The starting design was a nanobody directed at a bacterial metallo-beta-lactamase domain-containing protein. All structures and binding effects here are computed estimates that await experimental confirmation.

Target sequence: MLKVPHHGSSNNLEVDFFERITADHYVFSGDGEHGNPERESLEMLFKARGKAKFQIHLTYPIDEIDVARAADWKKEQVKEQKRKAAGSKKAPRPNWSPANQSLAAFFNAQKLAGGQKICISDPAKPHVIDLLDPLGY

Starting nanobody, numbered sequentially: QVQLQESGGGLVQAGGSLRLSCAASGITVSTAVAAWYRQTPGKQRERIAIILTSGRAFYVDSVKGRFTISRDDAKNTMYLQMNSLIPEDTAVYYCNLDDLTGRDDSEFWGRGTQVTVSS

Computed backbone of the complex, before any changes:
């Protein structure tokens, strides 16, 4: 099992990281308040692991994560717009679009290979990871 | 049917520049993860640049600061701008698009274009 560092914050080493250090289970513990897990980190994971057997564990429901991520997105966008007005040459991020920015849309678009699963916290049930069971059936 | 067509390779002197293009049909570049790979004879194919669906790009150290991956969503085309070329950049360059499904038909490759950097 691998807990993804920095709640899924990205850099160019993360594709190479996922290629060098493989796991059967990936835990993303971000709640969205700081924008994590980032959609970019999940793209890197899927690019690195391809059709390999693995499970992704989110410790919060996707819709709660995306509500928090959208709020953080708008807050950061306002800061970027203020920097642009003050002379920054970096373009502000685009408006939040669920299709382009949400984790829900990203995961709905995935056509998971056999043995790949996305395990999401259910508020009514404990989230259990059974490390003794083999991945995929 | 997905097709990727690379262009812009050729012979260039050290210190020169080239721009590679990869025109795609049958797959949307802006919704896929796009990458450039290169391969020298007798070595494994190496990913040197990648651009995520967000537009954010990453590079291996050997090309960072010299190469720039980009895309033009209106033309459904991705690019590799190669500056300050050195003889060690001599390779076949391949474009790669991946829609990130776990299926066999999620990843697509161009045929490759030769880049030769003379001293």
């Amino acid at each position: 099992m691998l807990k993804v560092p920095h709640h899924g914050s990205s850099n160019n080493l993360e594709v190479d990281f996922f290629e060098r250090i493989t796991a059967d289970h990936y835990v993303f513990s971000g709640d969205g308040e700081h924008g994590n897990p980032e959609r970019e980190s999940l793209e890197m994971l899927f690019k690195a692991r391809g059709k390999a057997k693995f499970q992704i564990h989110l410790t919060y429901p996707i819709d709660e994560i995306d509500v928090a991520r959208a709020a953080d997105w708008k807050k950061e966008q306002v800061k970027e717009q203020k920097r642009k007005a003050a002379g920054s040459k970096k373009a502000p991020r685009p408006n939040w679009s669920p299709a382009n920015q949400s984790l829900a849309a990203f995961f709905n678009a995935q056509k998971l290979a056999g043995g790949q699963k996305i395990c999401i916290s259910d508020p009514a049930k404990p989230h259990v990871i059974d490390l003794l069971d083999p991945l995929g059936y | 049917q997905v097709q990727l067509q690379e262009s812009g390779g050729g012979l260039v002197q050290a210190g020169g520049s080239l721009r590679l293009s990869c025109a795609a049909s049958g797959i949307t570049v802006s919704t896929a993860v796009a990458a450039w790979y290169r391969q020298t004879p007798g070595k494994q194919r190496e990913r040197i640049a990648i651009i995520l669906t967000s537009g954010r790009a990453f590079y291996v150290d050997s090309v960072k600061g010299r190469f720039t991956i980009s895309r033009d969503d209106a033309k459904n085309t991705m690019y590799l701008q190669m500056n300050s070329l050195i003889p060690e950049d001599t390779a076949v360059y391949y474009c790669n698009l991946d829609d990130l499904t776990g299926r066999d038909d999620s990843e697509f490759w161009g045929r490759g274009t030769q880049v030769t950097v003379s001293s």

The binder sat mainly against the target helix bearing Glu40, Glu43, Met44 and Lys47. Its CDR2 loop met the first three, while CDR3 surrounded Lys47 and reached the target's Lys111. Val33 of CDR1 rested on the same helix, and framework Arg47 formed salt bridges with the target's Asp16 and Glu19.

## Candidate 1: Leu100Arg

Once Leu100Arg was adopted in CDR3, the binder was predicted to bind more tightly. Leucine had packed against the target's Glu43, Phe46, Lys47 and Phe106. Arginine kept Phe46, hydrogen-bonded to Gln116 and the Gly50 backbone, and paired its own backbone with that of Lys111. A long side chain with a polar tip apparently suited this site, and the mutation was carried forward.

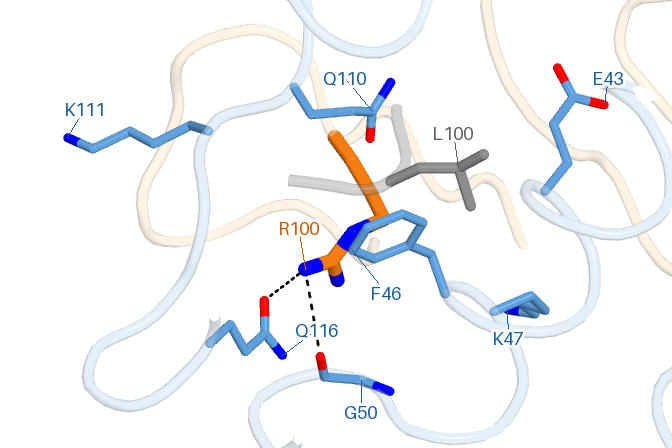
Leu100Arg near target Phe46, Gly50 and Lys111, with the old side chain gray, the new one orange and target residues blue. Throughout, dashed lines are the polar contacts of just the one model drawn; the discussion ignores those that don't recur across predictions.

## Candidate 2: Thr101Tyr

Modelling Thr101Tyr suggested poorer binding. Both residues touched the target's Ala109 from CDR3, and tyrosine added a hydrogen bond to Arg39. That gain did not explain the decline, and threonine stayed.

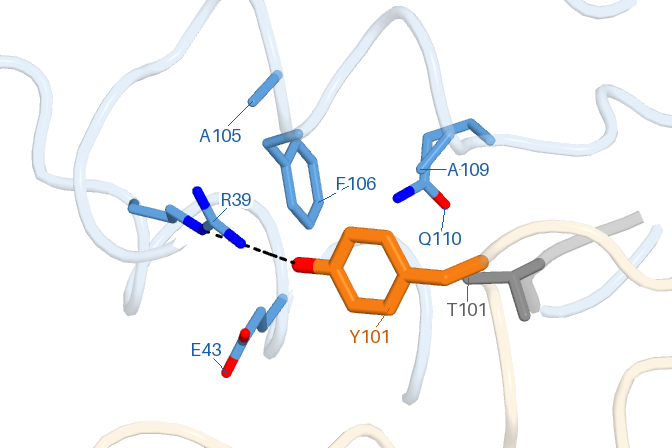
Thr101Tyr beside target Arg39 and Ala109.

## Candidate 3: Leu52Phe

Relative to the running best, Leu52Phe seemed to strongly disfavor complex formation in the model. The ring kept this CDR2 leucine's contacts with target Glu40 and Met44 and added Glu43. However, the binder's Val33 lost target Lys47, and its Arg100 lost the bond to Gly50. The ring may have fitted too poorly to leave neighboring contacts undisturbed.

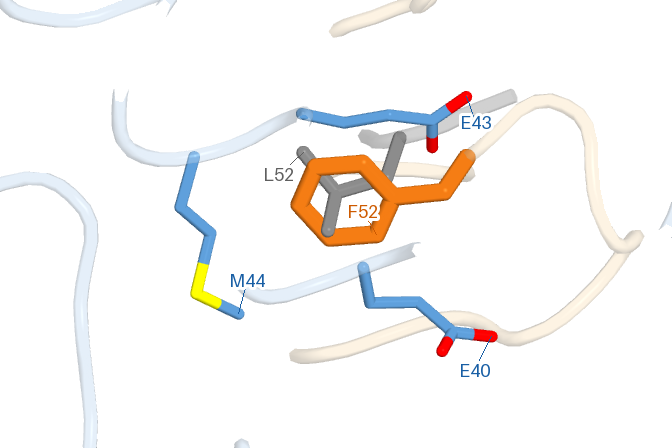
Leu52Phe against target Glu40, Glu43 and Met44.

## Candidate 4: Glu107Asp

With Glu107Asp in place, the binder was expected to bind about as before. Either acid formed a salt bridge from CDR3 to the target's Lys47, suggesting that charge mattered more than length. Glutamate was retained.

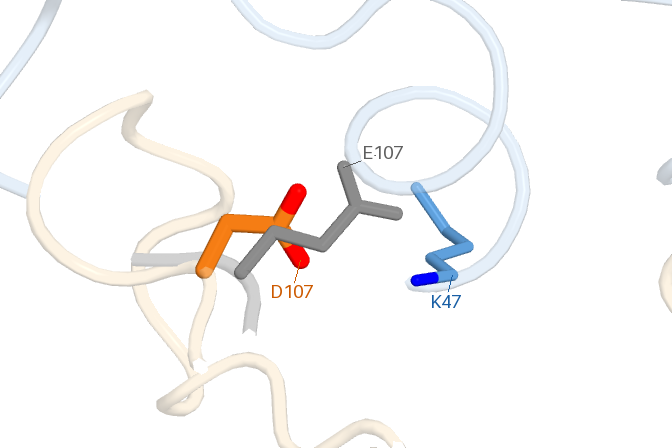
Glu107Asp next to target Lys47.

## Candidate 5: Phe58Pro

The calculation for Phe58Pro suggested much poorer binding. The CDR2 phenylalanine had packed on the target's Met44, whereas proline touched Leu13 instead, and the binder's Arg100 lost its bond to target Gly50. Removing the aromatic cover from methionine was probably costly, and proline may also have strained the backbone.

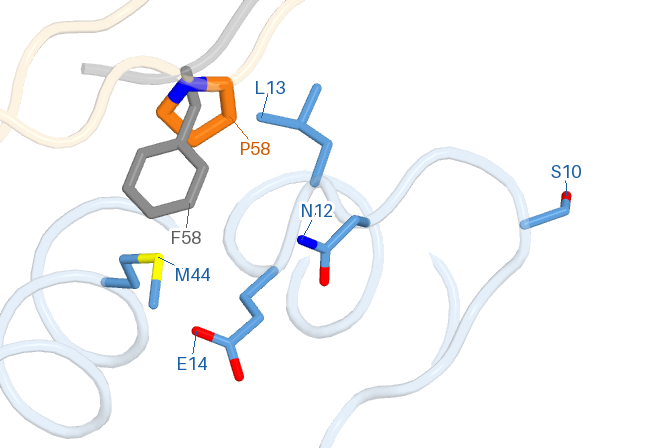
Phe58Pro near target Leu13 and Met44.

## Candidate 6: Arg56His

Relative to the running best, Arg56His was predicted to favor complex formation. The CDR2 arginine had formed a salt bridge with target Glu40 and a hydrogen bond with Ser10. Histidine gave up both but hydrogen-bonded to Glu40 and still packed against it, while the binder's Phe58 gained target Leu13. A compact hydrogen-bonding partner may have fitted better than a flexible charged one. His56 joined Arg100 in the running best.

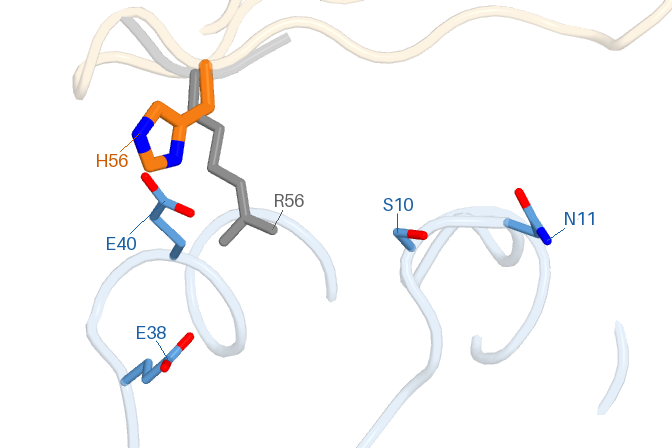
Arg56His near target Ser10 and Glu40.

## Candidate 7: Gly102Arg

Once Gly102Arg was introduced, predicted binding was essentially unchanged. Glycine had only grazed target Ala109 and Lys111 from CDR3, and arginine merely brushed Lys111. The binder's Phe58 lost target Met44 and its Asp104 lost a salt bridge to Lys111, without evident cost. Glycine stayed.

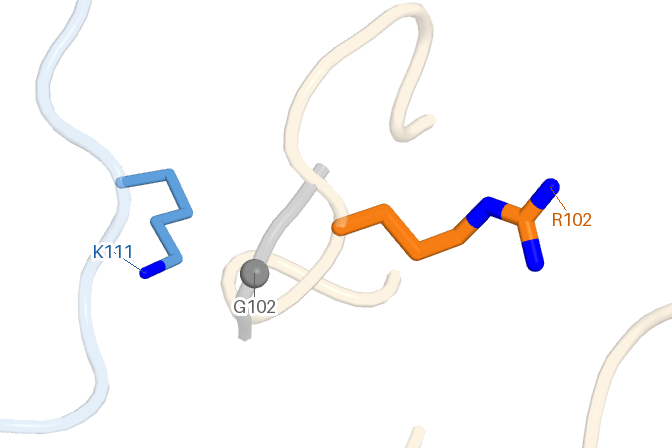
Gly102Arg beside target Lys111.

## Candidate 8: Ser54His

Modelling Ser54His pointed to poorer binding. The CDR2 serine had both packed against and hydrogen-bonded to target Glu40. Histidine kept only the packing, and the binder's Val33 lost target Glu43. The ring may have been too large to take up the hydroxyl's position.

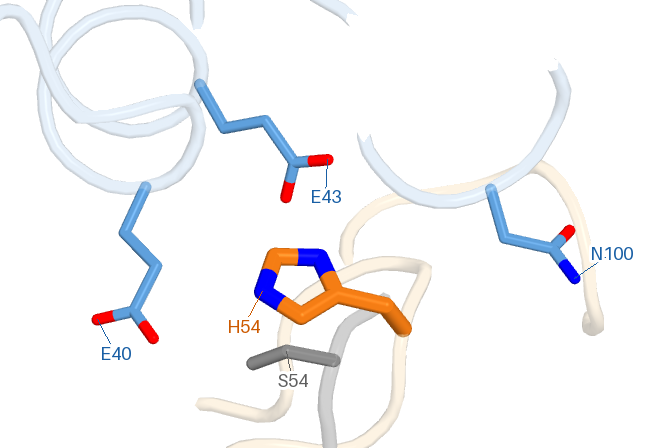
Ser54His near target Glu40 and Glu43.

## Candidate 9: Ser54Asn

Compared with the running best, Ser54Asn was predicted to disfavor the complex. Asparagine preserved the hydrogen bond to target Glu40 but not the packing, and the binder's Phe58 lost target Leu13. Hydrogen bonding alone thus appeared insufficient.

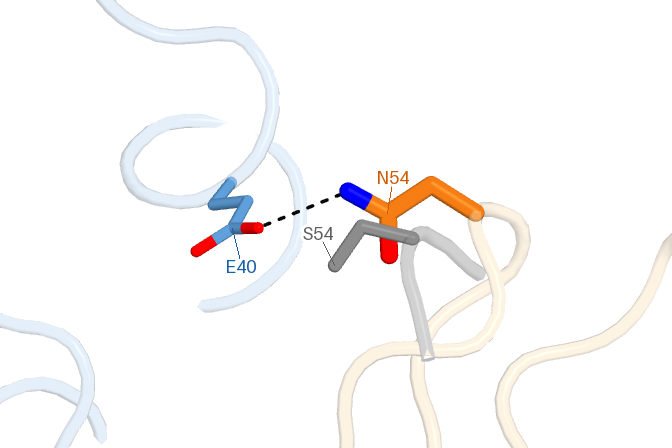
Ser54Asn beside target Glu40.

## Candidate 10: Ser54Leu

With Ser54Leu, the binder was expected to bind much more loosely. Leucine packed on target Glu40 and Trp73 but could bond to Glu40 only through its backbone. The binder shifted, and its Arg100 lost hydrogen bonds to target Gly50 and Lys111. Nonpolar bulk here seemed to unsettle distant parts of the interface.

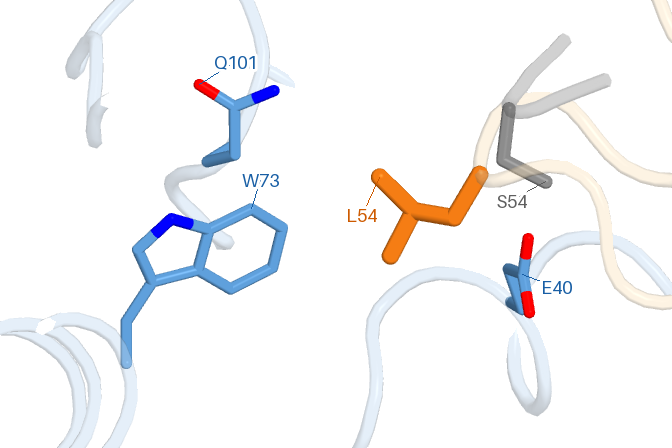
Ser54Leu near target Glu40 and Trp73.

## Candidate 11: Arg100Leu

The calculation for Arg100Leu suggested poorer binding. Leucine regained its original packing but gave up arginine's hydrogen bonds to the target backbone at Phe46, Gly50 and Lys111. The binder's Asp104 also lost its salt bridge to Lys111. This reversal supported the value of arginine with His56 present.

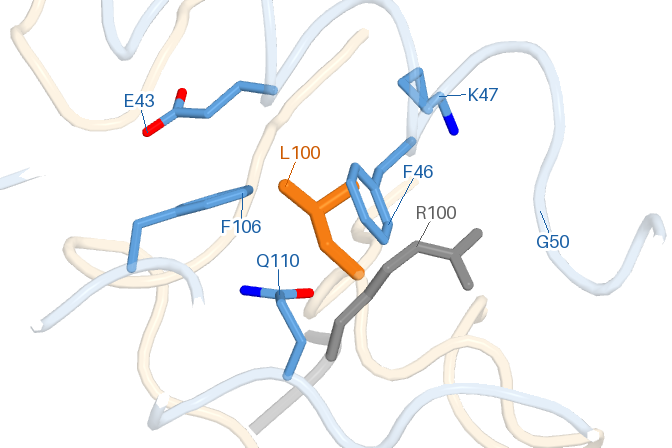
Arg100Leu among target Glu43, Phe46, Lys47, Gly50 and Phe106.

## Candidate 12: Arg100Tyr

Relative to the running best, Arg100Tyr was predicted to strongly disfavor complex formation. Tyrosine still packed on target Phe46, but its hydrogen bonds went to Glu43, Lys47 and Gln110. The binder's Asp98 and Asp104 lost their salt bridges to target Lys47 and Lys111, respectively. The rigid ring apparently could not reproduce arginine's geometry.

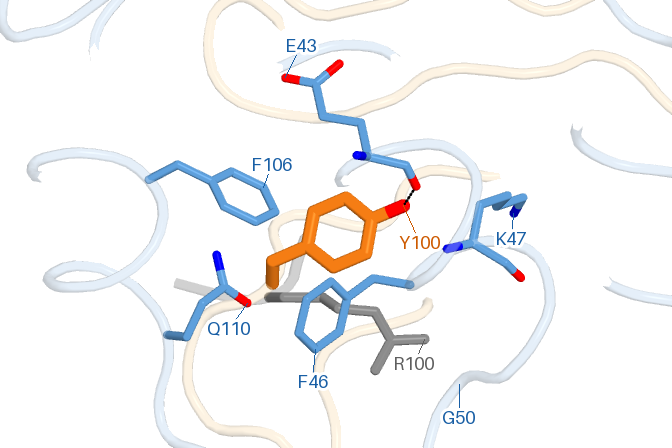
Arg100Tyr among target Glu43, Phe46, Lys47 and Gln110.

## Candidate 13: Val33Ile

Once Val33Ile was made, the binder was predicted to bind more loosely. Both CDR1 residues packed on target Glu43 and Lys47, so the contacts offered no explanation, although the extra carbon may have crowded the helix.

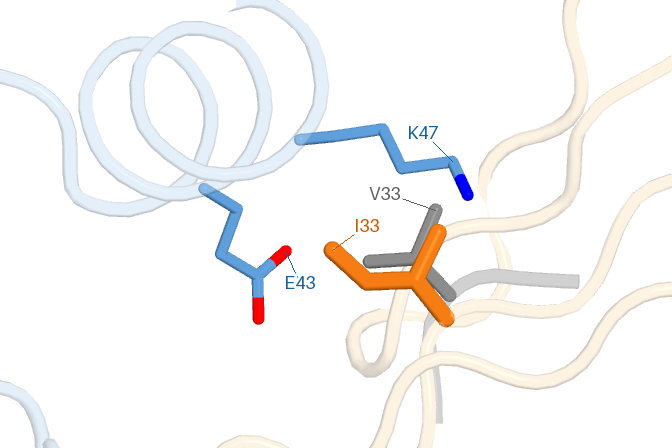
Val33Ile against target Glu43 and Lys47.

## Candidate 14: Ser54Tyr

Modelling Ser54Tyr suggested much poorer binding. Tyrosine packed on target Arg39 and Glu40 and hydrogen-bonded to Arg39, but serine's bond to Glu40 disappeared, and the binder's Phe58 lost target Leu13. All four replacements were larger than serine and fared worse, suggesting a size limit.

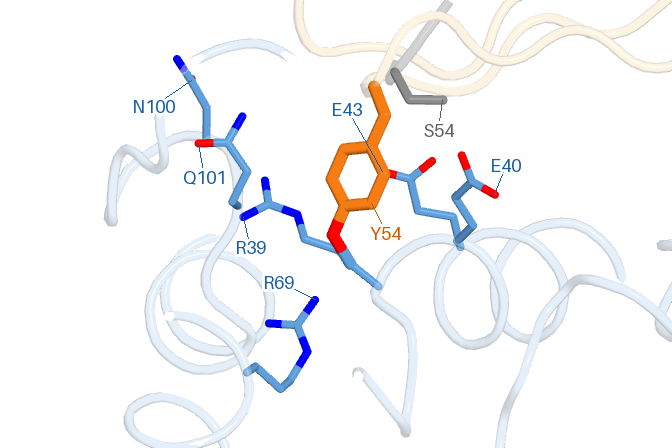
Ser54Tyr near target Arg39 and Glu40.

## Candidate 15: Asp104Glu

Against the running best, Asp104Glu seemed to leave predicted complex formation unaffected. The CDR3 aspartate's salt bridge to target Lys111 gave way to a glancing contact with Lys51, implying that this bridge contributed little. Aspartate was retained.

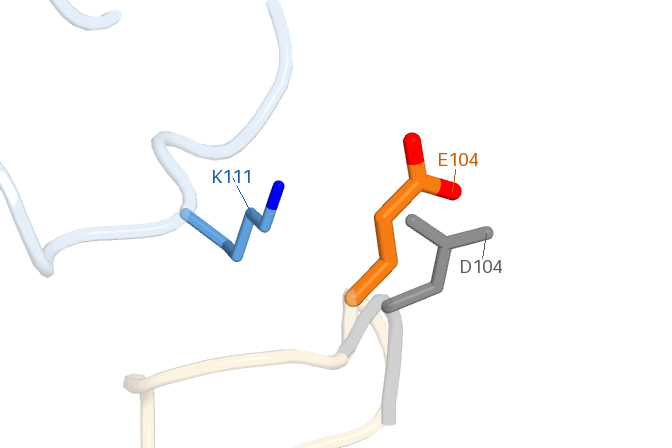
Asp104Glu shown with target Lys111.

## Candidate 16: Leu52Ile

With Leu52Ile, the binder was expected to bind far more loosely. Leucine had packed on target Glu40 and Met44, but the variant could not be placed reliably, leaving no contacts to compare. Since both an isomer and a larger ring fared badly, this position probably depended on leucine's shape.

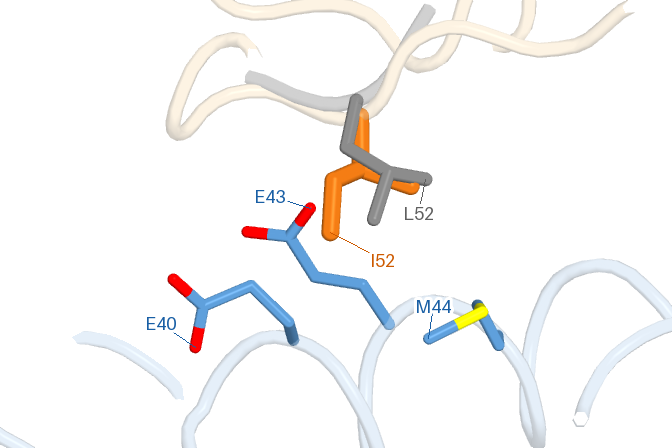
Leu52Ile near target Glu40, Glu43 and Met44.

## The resulting design

The best design overall carried Arg56His/Leu100Arg. It was predicted to bind far better than the starting nanobody, although its modelled interface was only moderately certain.

Final sequence: QVQLQESGGGLVQAGGSLRLSCAASGITVSTAVAAWYRQTPGKQRERIAIILTSGHAFYVDSVKGRFTISRDDAKNTMYLQMNSLIPEDTAVYYCNLDDRTGRDDSEFWGRGTQVTVSS

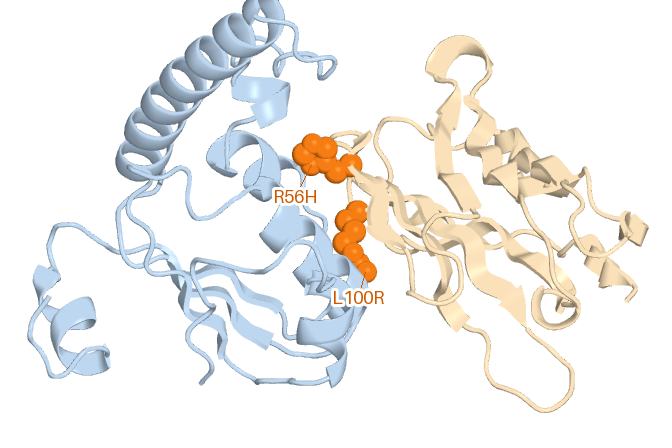
The final complex, with the target pale blue, the binder pale orange and the side chains changed from the start as orange spheres.

The predictions favored a close fit along the target's Glu40 to Lys47 helix. On the binder, this meant a small hydroxyl at Ser54 and a compact hydrogen-bonding ring at His56, both facing target Glu40, with Leu52 and aromatic Phe58 covering target Met44. Position 100 preferred arginine, which lay across target Phe46 and bonded to the nearby backbone.

The binder's Asp98 and Glu107 complemented target Lys47, and either acid served at 107. Its Thr53 bond to target Glu43 and Arg47 bridges to target Asp16 and Glu19 persisted but were never tested. Binder positions 102 and 104 tolerated the mutations tried.

The predictions argued against added bulk at binder positions 33, 54 and 101, reshaping Leu52, proline at 58, and leucine or tyrosine at 100. New contacts brought no predicted benefit when the established fit was lost.